# Interface substitutions in a minibinder against a BFD-like protein

The starting design is a helical minibinder of 78 residues, rich in arginine, and the modelling finds no reliable way to seat it on its target, a bacterial BFD-like [2Fe-2S]-binding domain-containing protein.

Target sequence: MKQNNCTLILGEDLVVCKCLGITEVEVVEITRIKKIACLAELRMESEAGSGCTACHKKLNQIIRENGSLSENPSH

Starting design: PSEKEREIALMYRIYRRALRRYRRRHRGPPSPELRRNMDEFERLLRELERATSLDEGLRIAERARIVMRRIMRIVLAQ

The predicted pose of the binder on its target:
Amino acid sequence: MKQNNCTLILGEDLVVCKCLGITEVEVVEITRIKKIACLAELRMESEAGSGCTACHKKLNQIIRENGSLSENPSH
Amino acid sequence: PSEKEREIALMYRIYRRALRRYRRRHRGPPSPELRRNMDEFERLLRELERATSLDEGLRIAERARIVMRRIMRIVLAQ
């Protein structure tokens, strides 16, 4: 009965920013819809990445995979 | 608190944050589509809470995640 795999119910919807309780799902959707290109823009549209630096690597990865520059970086 | 209970609480937190964002940006009542998805999401989480098998729980959670993403898209598409 005691399984440590219950987090698999949400799959990829784990918390990315523990300080603010912000999830990967929220970051992905904001990034895609608001066409975020960098962490600074993500901070302006949300508070992700403003509380601590531990999540910055993951946030930058999400932006790279889902943002406006994923195919054609302009700078 | 079990892992399932933690997952349910997390989904409710995401849901409430999305609704708060909607209210800040939209002055009218929820659209019929948004209201429908809100009702479905809350229903699915109650079903998940009652699920006794892992397979049933995973199916319900997957559907709840889909509805949650739809709510987020409606809220963010302003």

All structures and effects on binding described here come from computation, not experiment.

## Round 1: E3A+E62M

E3A+E62M is predicted to boost binding and becomes the current lead. The binder now adopts a defined pose, although A3 on helix 1 only grazes target L8 and M62 on helix 3 has no lasting contact. Removing two negative charges may ease repulsion from an acidic surface, but the contributions cannot be separated.

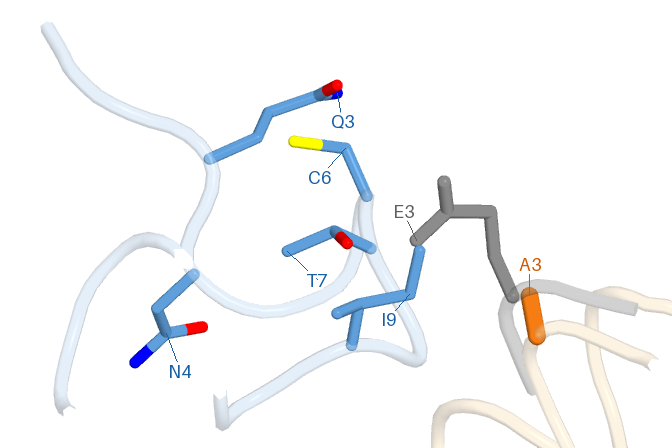
E3A near target C6, T7 and I9, with the old side chain gray, the new one orange and target residues blue. In every panel, a dashed line is a polar contact in that particular model; the text goes by what most predictions agree on, which may be fewer bonds.

## Round 2: E7M+M72N+L76R

With E7M+M72N+L76R, predicted affinity falls sharply, and no dependable pose remains. In the current lead, E7 lies against target L8 and L10, M72 against target V25, E26 and E29, and L76 against target E29, I30 and I33. Making both 72 and 76 polar plausibly spoils hydrophobic packing along helix 3.

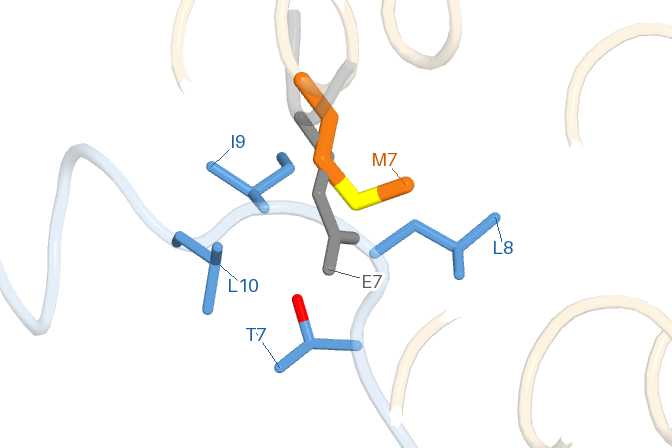
E7M, overlaid on the earlier pose, near target L8 and L10.

## Round 3: E7D+L10E

E7D+L10E is predicted to be severely damaging, leaving the placement uncertain. Aspartate shortens the side chain at 7, while glutamate puts a charge where binder L10 rests on target T23. The added acid may be unwelcome on this acidic target, though either substitution could be responsible.

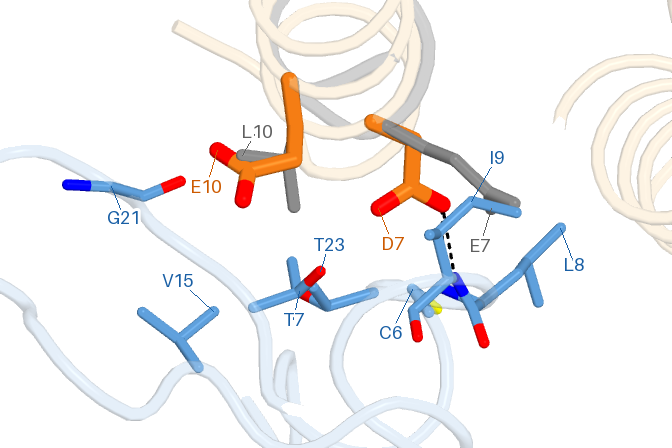
E7D+L10E near target L8, V15 and T23.

## Round 4: R21Y+L76A

R21Y+L76A is predicted to diminish binding greatly, and the binder no longer settles in place. Tyrosine cannot reproduce the salt bridge from R21 to target E45, and alanine lacks leucine's reach toward target I30 and I33. Both losses may contribute.

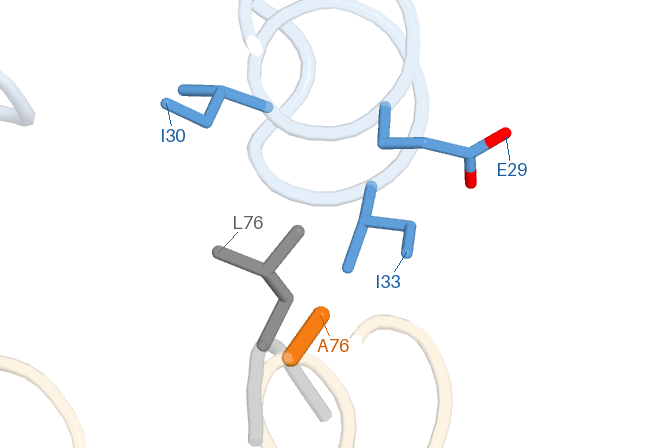
L76A, overlaid on the earlier pose, near target E29, I30 and I33.

## Round 5: A3I

A3I is predicted to be tolerated, with essentially no change, so A3 stays. Alanine brushes target L8 and isoleucine brushes target I9, suggesting that this position is too peripheral for extra hydrophobic bulk to matter.

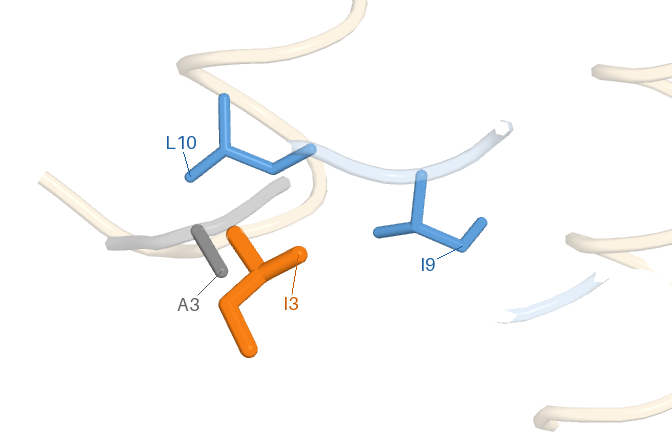
A3I near target I9 and L10.

## Round 6: E7Q+R17L

Predicted affinity falls with E7Q+R17L, and the pose becomes unreliable. In the current lead, R17 forms a salt bridge with target E26, hydrogen-bonds to the backbone of target G21 and lies against target I22. A leucine side chain can supply neither polar interaction, a plausible cause, although E7Q is not tested separately.

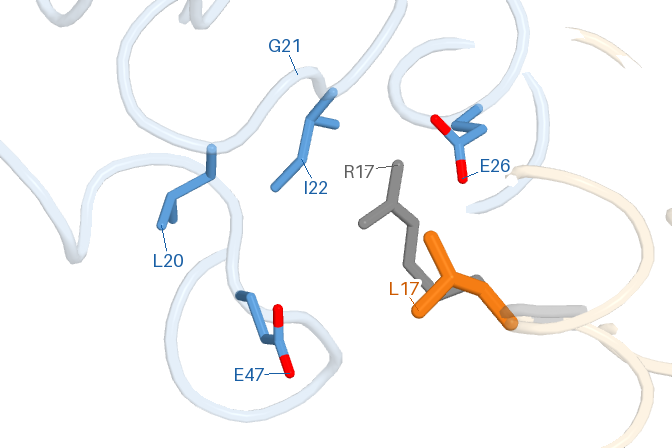
R17L, overlaid on the earlier pose, near target G21, I22 and E26.

## Round 7: R69K

R69K is predicted to be highly damaging, and no convincing pose survives. R69 rests against target V25, and lysine preserves its charge while giving up the broad guanidinium group. That modest contact does not explain so large an effect.

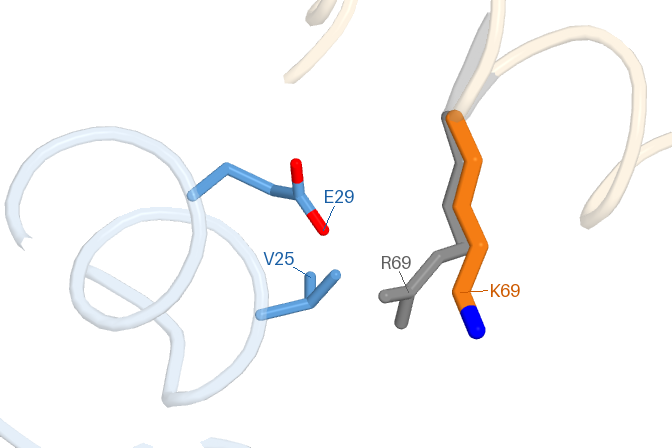
R69K, overlaid on the earlier pose, near target V25 and E29.

## Round 8: E7R+R17I+A77G

For E7R+R17I+A77G, predicted affinity falls steeply, with no clear placement. Isoleucine cannot keep R17's polar links to target G21 and E26, and the charge at 7 reverses beside target L8 and L10. A77 only skims target I33, but glycine may loosen the end of helix 3.

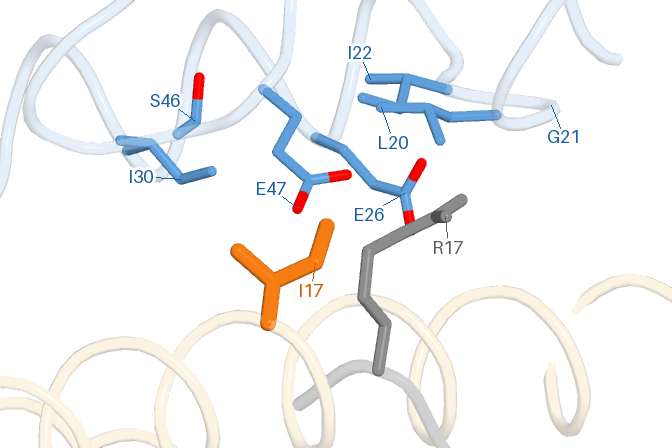
R17I near target G21, I22, E26 and E47.

## Round 9: L58Y

L58Y leaves predicted affinity about level and is not retained. Leucine lies against target C6 and L8, whereas tyrosine finds no consistent partner, so those contacts appear to contribute little.

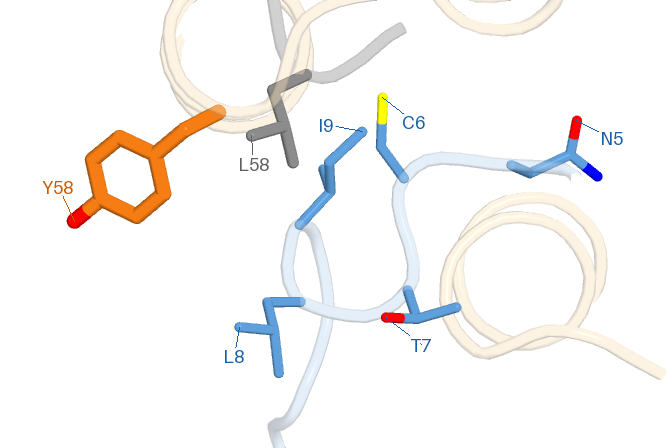
L58Y near target C6 and L8.

## Round 10: L76Y

L76Y is predicted to be advantageous and joins the current lead. Tyrosine gives up leucine's contact with target E29 but keeps the packing against target I30 and I33 and the backbone hydrogen bond to target K34. Elsewhere, binder R17 and M72 gain contacts with target E47 and I30 respectively, while R69 leaves target V25. The aromatic ring may cover the two isoleucines more fully.

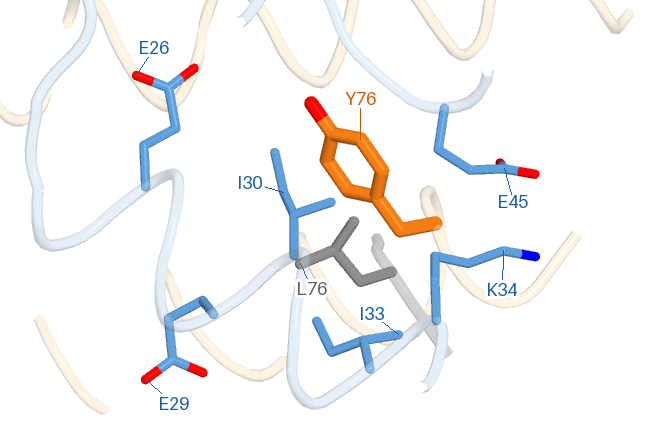
L76Y near target I30, I33 and K34.

## Round 11: E7L+R21G+A77V

E7L+R21G+A77V is predicted to diminish binding severely, and the pose is no longer defined. Glycine removes the side chain linking R21 to target E45 and may also weaken helix 1. Effects of leucine at 7, near target L8 and L10, or of valine at the marginal position 77 cannot be excluded.

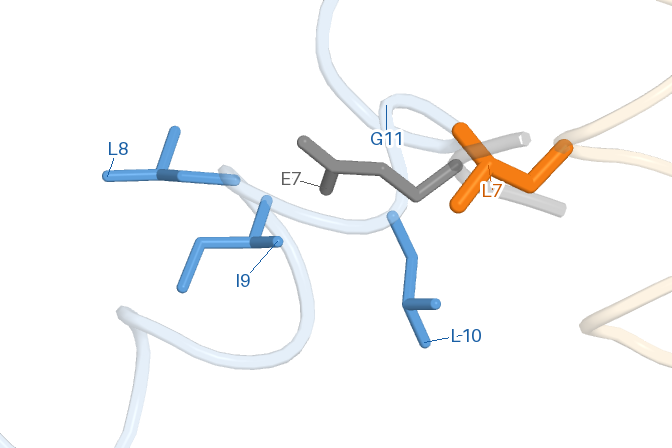
E7L near target L8, L10 and G11.

## Round 12: D39E+R65K+Y76A

Predicted affinity falls far below the current lead with D39E+R65K+Y76A, which has no trustworthy pose. D39 on helix 2 has no regular target partner, whereas R65 meets target I9. Stripping the ring that covers target I30 and I33 is a plausible cause, consistent with round 4, though alanine at 76 is not isolated in either round.

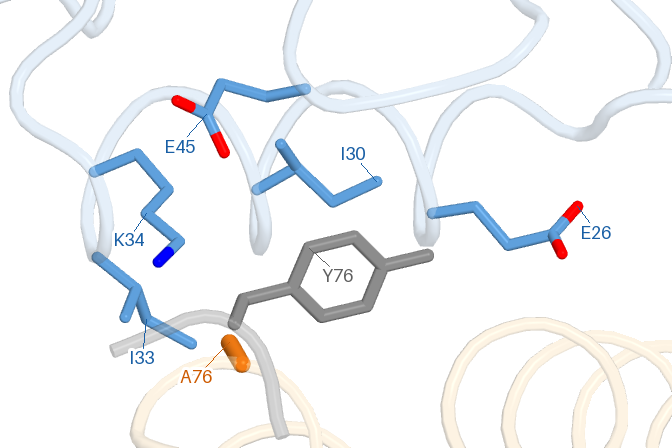
Y76A near target I30, I33 and K34.

## Round 13: M72Y

M72Y is predicted to be damaging. Tyrosine still meets target E26 and I30 and adds a hydrogen bond to the former, but loses target E29. Binder R24 gains a salt bridge with target E47, while R17 loses contact with that residue and Q78 loses its backbone hydrogen bond to target K34. Flexible methionine may fit here with less disturbance than a rigid ring.

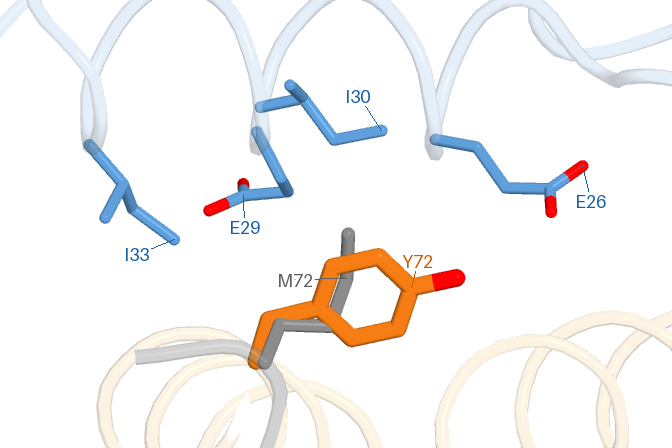
M72Y near target E26, E29 and I30.

## Round 14: L10Q

Predicted affinity rises with L10Q, which is carried forward. Binder L10 touches target L10 and T23; glutamine keeps the latter, reaches target E12 and D13, and hydrogen-bonds to the D13 backbone. A neutral amide seems well suited to this acidic loop. Helix 3 contacts also change: L58 moves from target L8 to I9, A61 meets target L10, and R65 bonds to the backbone of target G11, while M72 and R73 lose target I30 and I33 respectively.

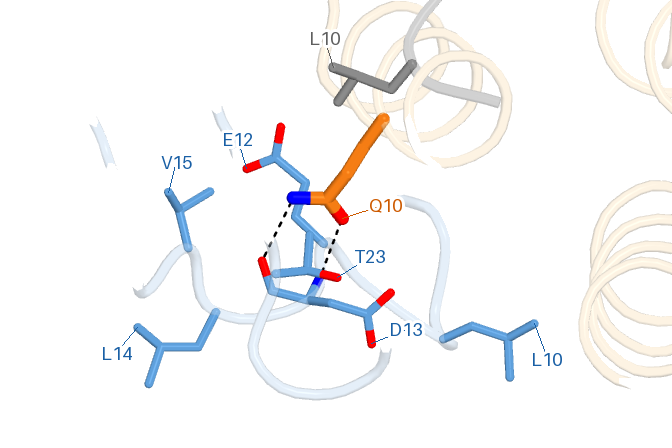
L10Q near target E12, D13 and T23.

## Round 15: E7A+I14V+L58M

E7A+I14V+L58M is predicted to boost binding, and all three enter the current lead. The pose shifts. A7 still touches target G11 but loses glutamate's hydrogen bond there and its packing against target L8 and L10. V14 keeps target E26 and releases T23, while M58 adds target L10 to its contact with I9. Binder M72 regains target I30, Y76 leans on target K34, and A61 leaves target L10. Smaller helix 1 side chains may allow a better seating; E7, at least, proves dispensable here.

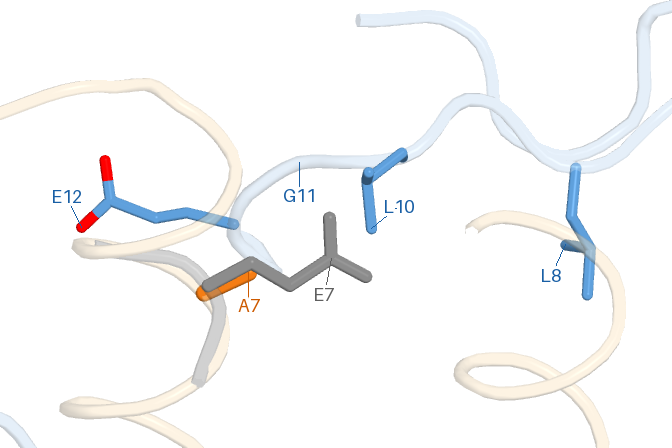
E7A near target L8, L10 and G11.

## Round 16: I66T+R69Y+A77L

I66T+R69Y+A77L is predicted to diminish binding. Position 69 trades a salt bridge with target E29 for a hydrogen bond to target D13 and contact with V25. L77 sits more firmly on target I33, and position 66 stays unengaged. The gains may not offset the lost bridge, especially as M58 loses target L10 and Q78 its bond to target K34.

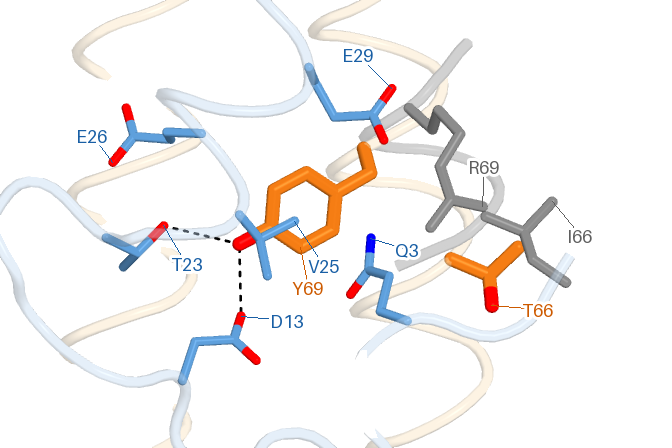
I66T+R69Y near target D13, V25 and E29.

## Round 17: Q10Y+R13Y+R65K

Q10Y+R13Y+R65K is predicted to be strongly damaging. Y10 meets target V15 in place of E12, D13 and T23. K65 bonds to the backbone of target L8, abandoning arginine's hydrogen bond to target G11 and salt bridge with D13. Binder position 13 has no stable contact either way. R69 also loses target E29, and M58 target L10. Dismantling the polar network around target D13 probably contributes.

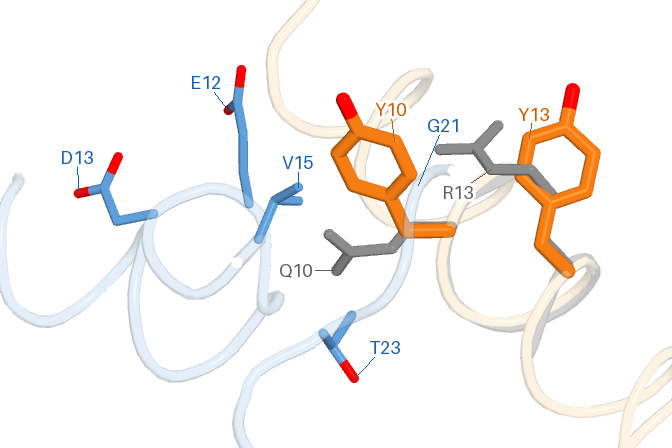
Q10Y+R13Y near target E12, D13, V15 and T23.

## Round 18: K4R+R6G+R21L

With K4R+R6G+R21L, predicted affinity falls. Position 4 loses only a glancing contact with target L10, but G6 and L21 forfeit salt bridges with target E12 and E45, the likelier cost. Binder R25 also loses its hydrogen bond to the backbone of target M44 and approaches the like charge of target K34.

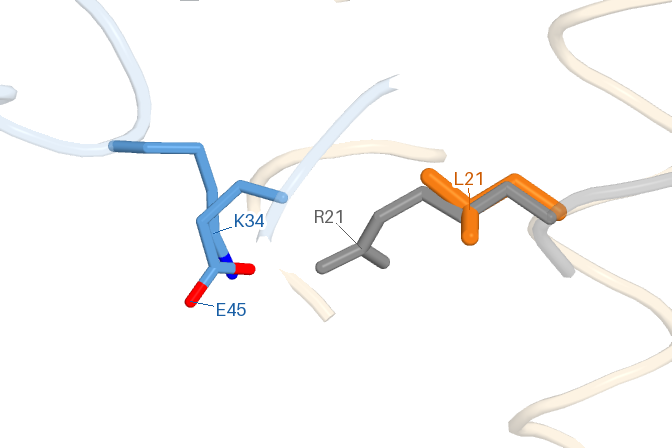
R21L near target K34 and E45.

## Final design and target preferences

The best design, from round 15, carries E3A+E7A+L10Q+I14V+L58M+E62M+L76Y and is predicted to bind far better than the start.

Final design: PSAKERAIAQMYRVYRRALRRYRRRHRGPPSPELRRNMDEFERLLRELERATSLDEGMRIAMRARIVMRRIMRIVYAQ

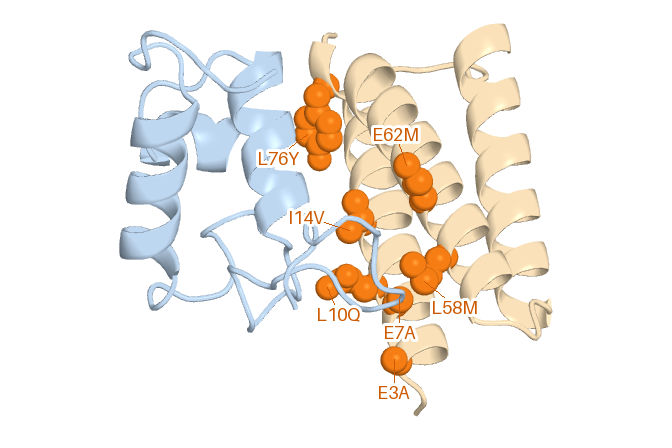
The final complex, with the target pale blue, the binder pale orange and side chains that differ from the start as orange spheres.

The predictions favor a binder that meets this target's acids with arginine: R6, R17, R20, R21 and R25 on helix 1 pair with target E12, E26, E47 and E45, and R65 and R69 on helix 3 with target D13 and E29. They also favor hydrophobic cover at two patches, L54 and M58 at target I9 and L10, and flexible M72 with aromatic Y76 at target I30 and I33. Neutral, hydrogen-bonding glutamine suits binder position 10, and smaller residues at 7 and 14 work alongside M58.

The predictions disfavor lysine at 69 and tyrosine at 72, each tested alone. Combined substitutions argue, less directly, against removing the salt-bridging arginines, placing an acid or tyrosine at 10, or making position 76 small or charged.